A tryptophan on a β-strand, in a site rich in acidic side chains, marked the binding surface of the target, an (S)-ureidoglycine aminohydrolase cupin domain-containing protein from Actinomycetota. The binder was a nanobody, numbered here sequentially along its chain. Nothing was made or assayed: all structures and outcomes were computed.

Target sequence: MRAFSVRDAVLEADELDPAQIVSGTPAVSVLELGEGRGIWEITPGVVTDVEHDEIFVVLSGRATIEVEGGPAIEVGPGDVCLLDAGARTTWTVHETLRKVYQAH

Starting nanobody: QVQLVESGGGVVQAGGSLRLSCAASGSLSSNHIWAWYRQAPGNVRRLVAAIKSFDGSTNYEDSVRGRFTISRDNAENTVSLQMNSLKPEDTAIYYCNVVWYKHPGSTGRESWGQGTQVTVSS

This is the structural model for those sequences.
Amino acid sequence: MRAFSVRDAVLEADELDPAQIVSGTPAVSVLELGEGRGIWEITPGVVTDVEHDEIFVVLSGRATIEVEGGPAIEVGPGDVCLLDAGARTTWTVHETLRKVYQAH
Amino acid sequence: QVQLVESGGGVVQAGGSLRLSCAASGSLSSNHIWAWYRQAPGNVRRLVAAIKSFDGSTNYEDSVRGRFTISRDNAENTVSLQMNSLKPEDTAIYYCNVVWYKHPGSTGRESWGQGTQVTVSS
């Protein structure tokens, strides 16, 4: 058994393809915890992505996530989110968002 | 960094079959998602079929379900689309697509082929 502070974890910068950036200067950081689990953070900006199967819980921050052809949904601290592989998303990050995730 | 080359398009009579193939140059992660999209004249590009490299699970547009089969070969870094019982409405440019991930927590990287024409005559 091991325990980690999501709030206080030190994350390493992760590569974000410039083609995914719609506006701003968002930057992604991650700490991998093994088995597709980790802590992930993104700073304000607008980015696109094509998602894995993933569950995540938002610890801090705020974003609006729009799935292509679907509604825009706001997410913030305490929200649990489920992403389906192949979903094309646009994230509008309002406040630096940190999440804990399990992805496949 | 990953380039895709499609092949197998052409002209076929309604009711016929074609097999599209797409090969990737460069390294793909163990987790990647292959897809075929198509674009008919005057329309937006739409998903036709997708397959996850990891477990082989598939997703199909309703209009092709039961007629088209997507498959992949992880060793050869290829994806194929077997198209049976073709109809004139299947006429489109077909595009190969792959989404791959540097690691499980990363955002997806995406590559597109240049497209291959499929024309189904009545």

The nanobody met the site mainly through its CDR3 loop. Each step put one substitution into the incumbent, the best design up to that point.

The first step assessed glutamine in place of the binder's Gly108; the variant was predicted to underperform the incumbent by far. The glycine backbone had hydrogen-bonded to target Gln20 and Asp49, whereas the variant found no reliable pose. The loop probably needed glycine's compactness or flexibility here.

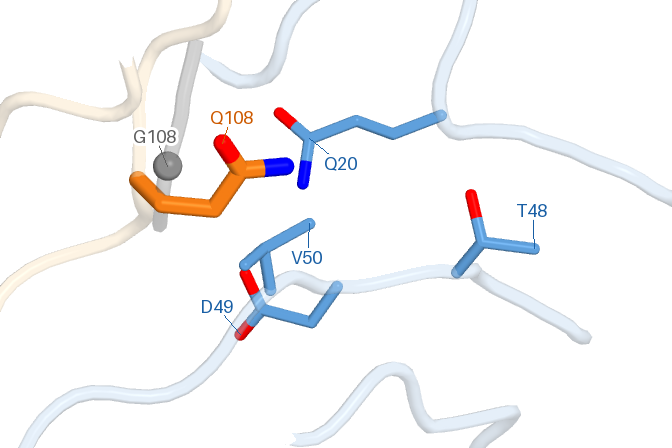
Glutamine (orange) in place of Gly108 (gray), with target Gln20, Thr48, Asp49 and Val50 in blue. These views use one predicted model apiece and draw its polar contacts as dashes; the text follows the consensus of the predictions, so the two can differ.

Introduced into CDR3, serine in place of Pro104 was a predicted improvement. Proline had rested on target Gly36 and made a backbone hydrogen bond to His52. Serine kept both, added hydrogen bonds to target Glu32 and Tyr101, and packed against that tyrosine. The binder's Gly105 also bonded to target Tyr101, and its Asn31 reached target His52 and His104. Serine offers a hydroxyl and a backbone NH that proline lacks, which plausibly suited this polar spot. This variant became the incumbent.

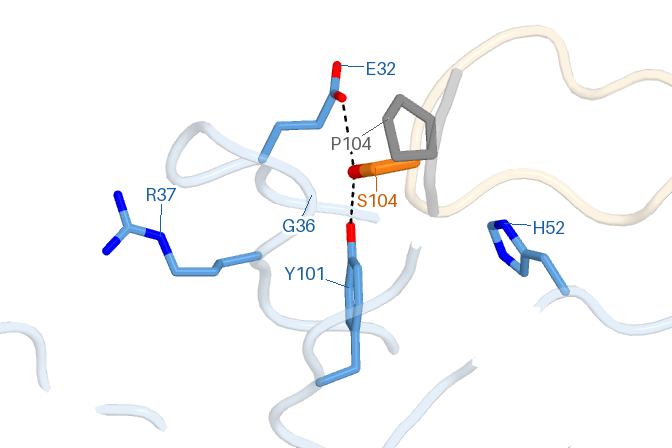
Serine in place of Pro104, with target Glu32, Gly36, His52 and Tyr101.

Computed for lysine in place of Ser106 in CDR3: much weaker binding. Serine had only grazed target Asp14, yet with lysine the complex could not be modelled convincingly. Despite the acidic surroundings, there may have been no room for a long cationic side chain.

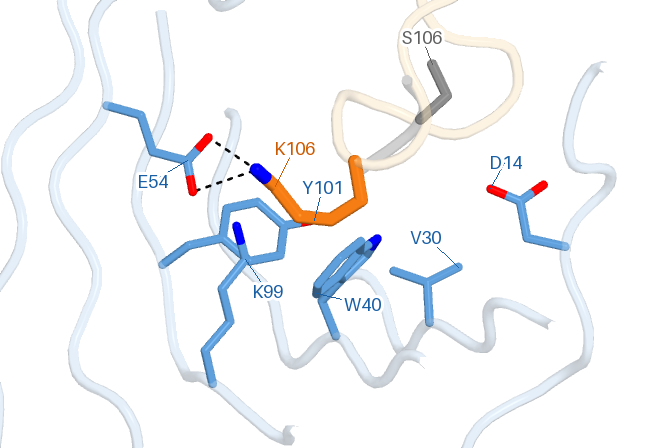
Lysine in place of Ser106, with target Asp14, Trp40, Glu54 and Lys99.

The variant with tyrosine in place of Arg109 in CDR3 was judged next; the predicted verdict was detrimental. Arginine had hydrogen-bonded to the backbone of target Glu15, while tyrosine held no lasting contact. The binder's Gly108 also lost its bond to target Gln20, and Thr107 shifted its packing from target Leu16 to Gln20. A flexible, positive donor apparently suited this acidic loop better than a ring.

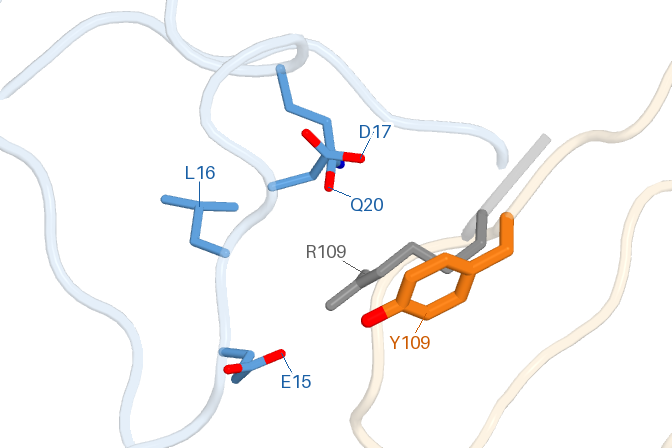
Tyrosine in place of Arg109, with target Glu15, Leu16, Asp17 and Gln20.

With alanine in place of Thr107 in CDR3, the predicted affinity fell. Threonine had packed against target Leu16 and Asp49 and hydrogen-bonded to Gln20. Alanine, lacking both the hydroxyl and the bulk, only brushed Gln20 and Asp49.

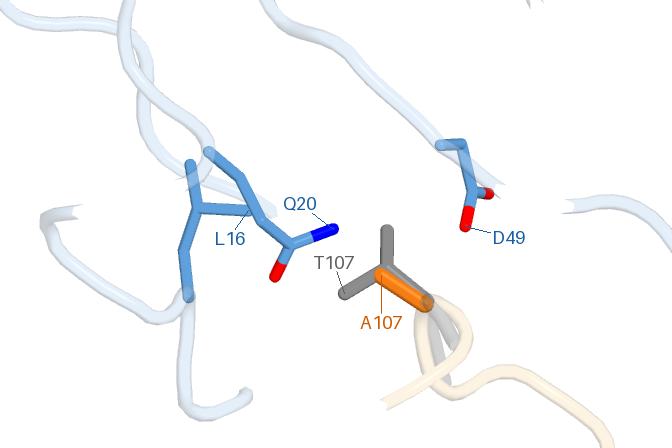
Alanine in place of Thr107, with target Leu16, Gln20 and Asp49.

The next step assessed isoleucine in place of the binder's Ser104; the variant was predicted to underperform the incumbent. Isoleucine lay against target Gly36 and Ala103 but made none of serine's hydrogen bonds, and the neighbouring Gly105 lost its bonds to target Trp40 and Tyr101. Hydrophobic packing seemed a poor exchange for that network.

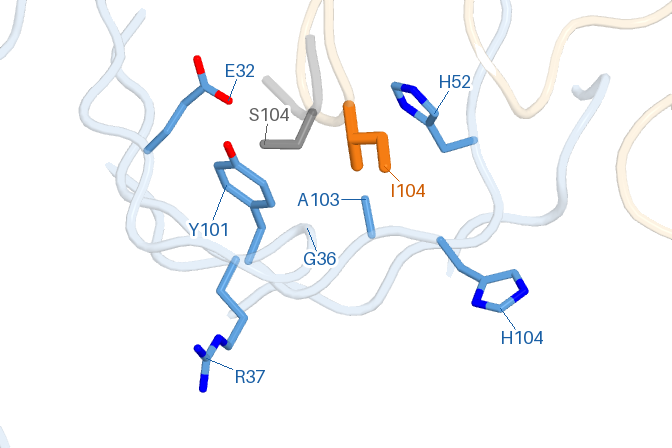
Isoleucine in place of Ser104, with target Glu32, Gly36, Tyr101 and Ala103.

Introduced into CDR3, proline in place of Ser106 was a large predicted setback. Serine's faint contact with target Asp14 gave way to a complex with no dependable pose. Proline restricts the backbone and removes its NH, either of which could have upset the loop.

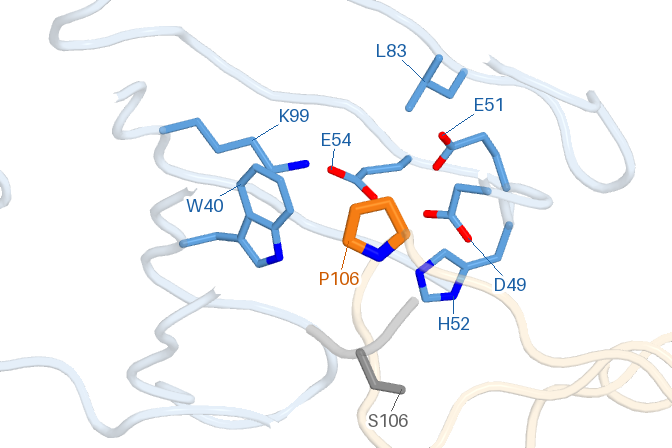
Proline in place of Ser106, laid onto the earlier design's pose, with target Trp40, Glu51 and His52.

Computed for tyrosine in place of Phe54 in CDR2: tighter binding. Phenylalanine had hardly reached target His104. Tyrosine packed against it and hydrogen-bonded to target Asp53, so the added hydroxyl probably anchored the ring. Tyr54 was carried forward alongside Ser104.

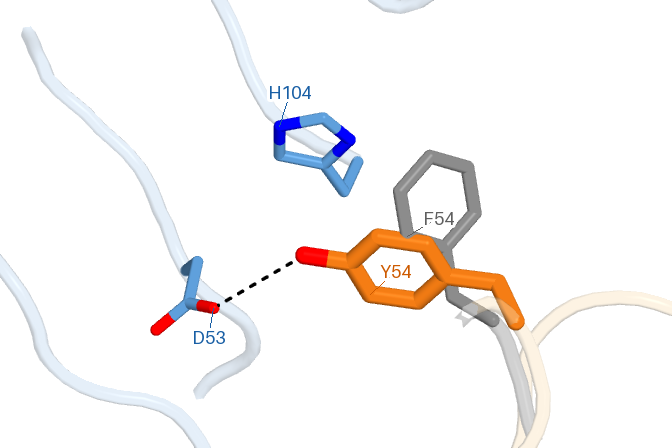
Tyrosine in place of Phe54, with target Asp53 and His104.

Isoleucine in place of Ser104 was judged again, now with Tyr54 present; the predicted verdict was strongly detrimental. Packing on target Gly36, Ala103 and His104 replaced serine's hydrogen bonds. The binder's Gly105 and Gly108 lost their usual bonds to target Trp40, Tyr101 and Gln20. New backbone bonds to target His52 and a salt bridge from Arg109 to target Glu15 evidently did not compensate.

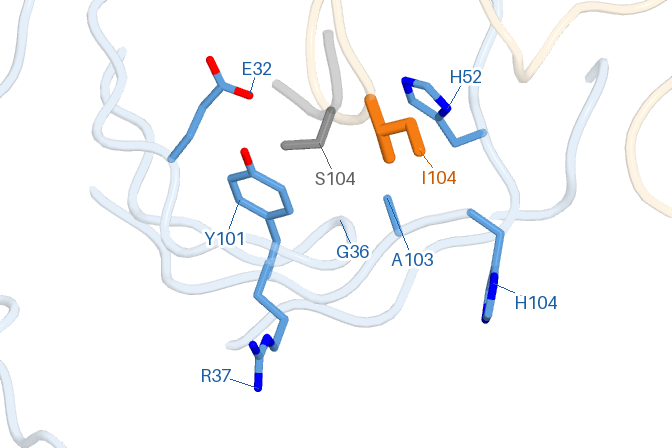
Isoleucine in place of Ser104, with target Gly36, His52, Ala103 and His104.

With leucine in place of Gly108 in CDR3, the predicted affinity fell steeply. No trustworthy pose remained to preserve the backbone bonds to target Gln20 and Asp49. Polar and hydrophobic replacements had now fared alike, pointing to size or backbone geometry as the constraint.

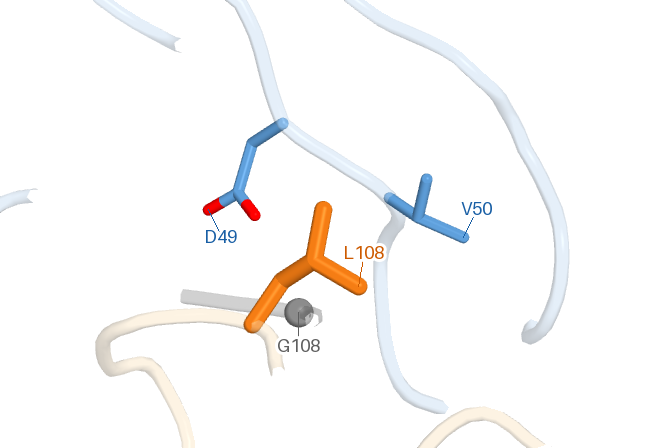
Leucine in place of Gly108, with target Asp49 and Val50.

The following step assessed glycine in place of the binder's Ser106; the variant was predicted to underperform the incumbent. Glycine skimmed target Asp14, as serine had, and also His52. Around it the loop traded contacts: Ser104 and Gly108 lost backbone bonds to target His52 and Gln20, while Ser104 and Arg109 gained bonds to target Tyr101 and Gln20. Taken with lysine and proline, this suggested that serine helped shape the loop by being small but neither rigid nor too mobile.

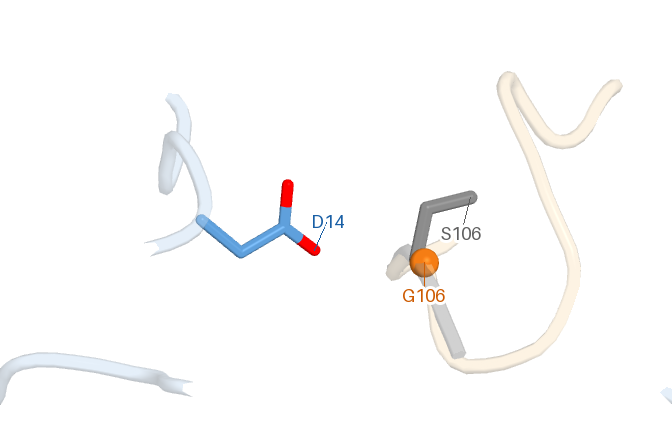
Glycine in place of Ser106, with target Asp14.

Introduced into CDR3, phenylalanine in place of Gly105 was a major predicted setback. The backbone bonds to target Trp40 and Tyr101 vanished. The ring settled against target Asp14, Val30 and Glu32, apparently displacing the binder's His103 from the latter two.

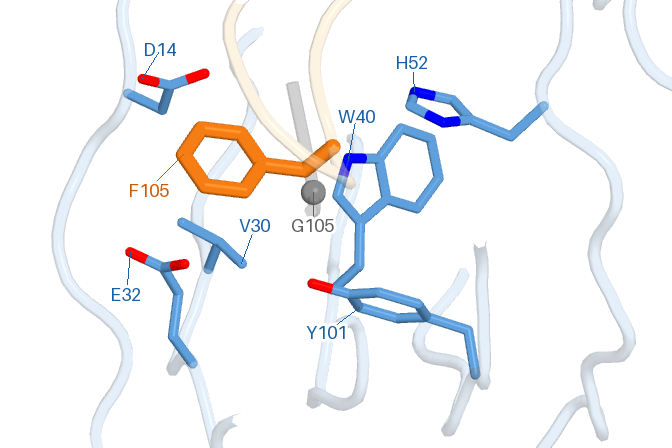
Phenylalanine in place of Gly105, with target Asp14, Val30, Glu32 and Trp40.

Computed for serine in place of the binder's Gly105: far weaker binding. Even this small side chain left the model without a credible pose. Bonding to target Trp40 and Tyr101 probably required a close approach or a backbone conformation that favours glycine.

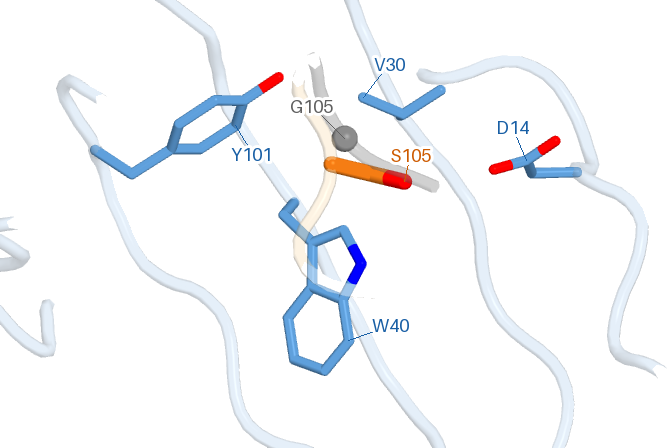
Serine in place of Gly105, with target Val30, Trp40 and Tyr101.

The variant with methionine in place of Glu110 in CDR3 was judged; the predicted verdict was detrimental. Glutamate had formed a salt bridge with target Arg88, whereas methionine merely packed against Arg88 and Val50. The binder's Ser104 also lost its bond to target His52. The charge pair appeared to be worth more than the packing.

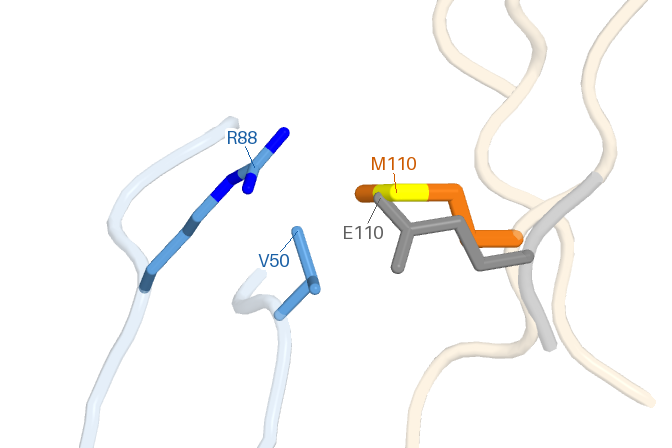
Methionine in place of Glu110, with target Val50 and Arg88.

With leucine in place of Ile33 in CDR1, the predicted affinity stayed about where it was. Isoleucine had packed on target Ala85, and leucine lightly touched Ala85 and Gly86. This small contact seemed to tolerate either isomer, and the incumbent kept isoleucine.

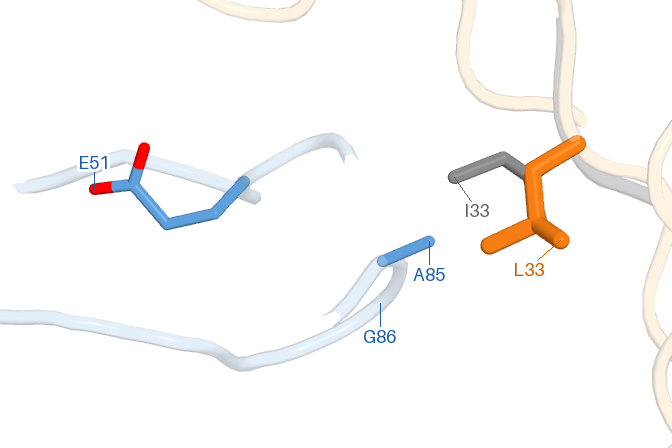
Leucine in place of Ile33, with target Glu51, Ala85 and Gly86.

Another step assessed leucine in place of the binder's Ser104; the variant was predicted to fall far short of the incumbent. Leucine packed on target Gly36 and His104 and made a backbone bond to Tyr101, but lost the bonds to Glu32 and His52. The binder's Gly105 swapped target Trp40 and Tyr101 for His52, and Gly108 released target Gln20. As with isoleucine, a bulky nonpolar group appeared to push the loop off its hydrogen bonds.

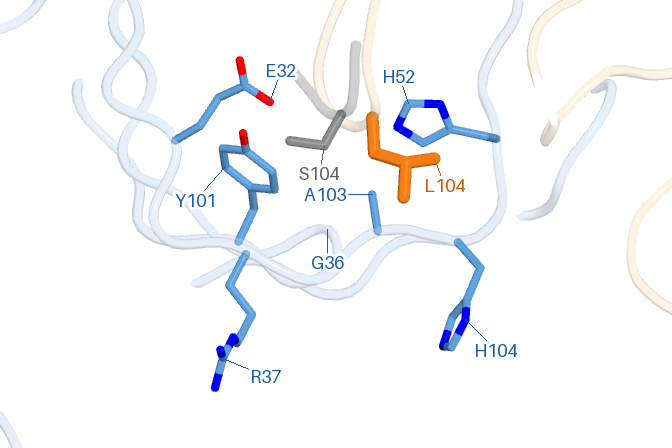
Leucine in place of Ser104, with target Glu32, Gly36, Tyr101 and His104.

Introduced into CDR3, glycine in place of Trp100 was a predicted improvement. Neither residue held a persistent target contact, so any benefit was presumably indirect. The binder's Tyr101 gained packing on target Val50 and Glu51, and its Arg109 on target Asp17, perhaps because removing the large ring let the loop settle. Gly100 joined the incumbent.

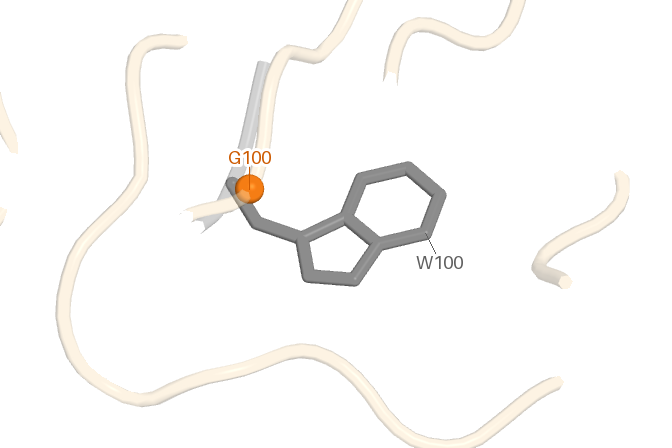
Glycine in place of Trp100, with no target residue near enough to draw.

Computed for tyrosine in place of Ile33 in CDR1: weaker binding. Tyrosine packed on target Val50 and Gly86 instead of Ala85. Since leucine had been tolerated, the ring was perhaps too large for this spot, though the contacts alone did not explain the loss.

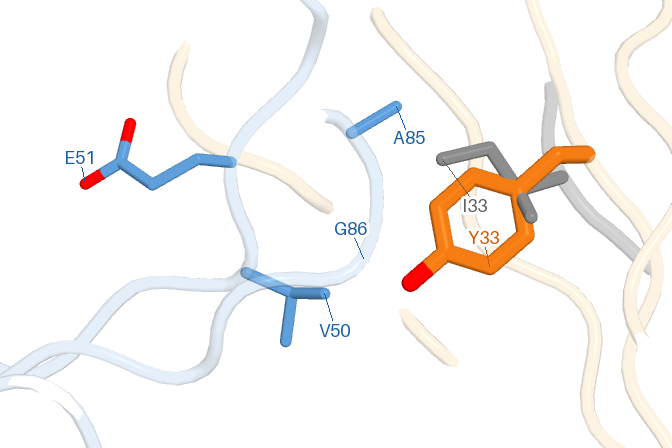
Tyrosine in place of Ile33, with target Val50, Ala85 and Gly86.

The best design overall carried Tyr54, Gly100 and Ser104. It was predicted to bind far better than the starting nanobody, through a confidently modelled interface.

Final nanobody: QVQLVESGGGVVQAGGSLRLSCAASGSLSSNHIWAWYRQAPGNVRRLVAAIKSYDGSTNYEDSVRGRFTISRDNAENTVSLQMNSLKPEDTAIYYCNVVGYKHSGSTGRESWGQGTQVTVSS

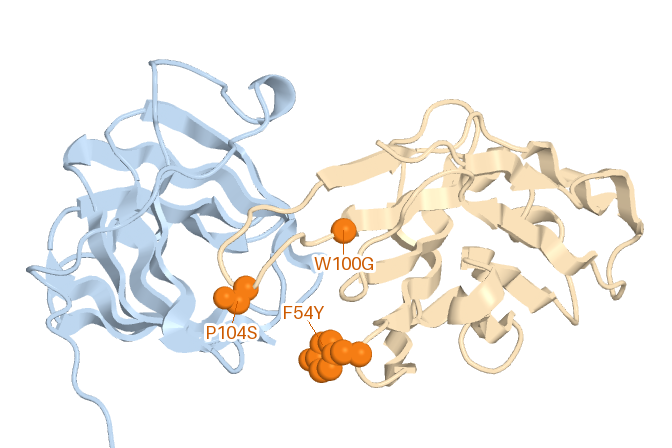
The final complex, with the target pale blue, the binder pale orange and the side chains that differ from the start as orange spheres.

For this target, the predictions favoured a CDR3 of small residues laying hydrogen bonds across the site. That meant serine at binder position 104 for target Glu32 and Tyr101, glycine at 105 for target Trp40 and Tyr101, serine at 106, threonine at 107 for target Gln20, and glycine at 108 for target Gln20 and Asp49. Beside this stretch they favoured arginine at 109 against the target's acidic loop, glutamate at 110 opposite target Arg88, and glycine over tryptophan at 100. Outside CDR3, they preferred tyrosine at 54 for target Asp53 and a medium aliphatic residue at 33. The binder's Tyr37, Lys52, Val99, Tyr101, Lys102 and His103 also contacted the target but were never varied. The predictions argued most strongly against any side chain at 105 or 108, bulky hydrophobic groups at 104, and long or rigid residues at 106.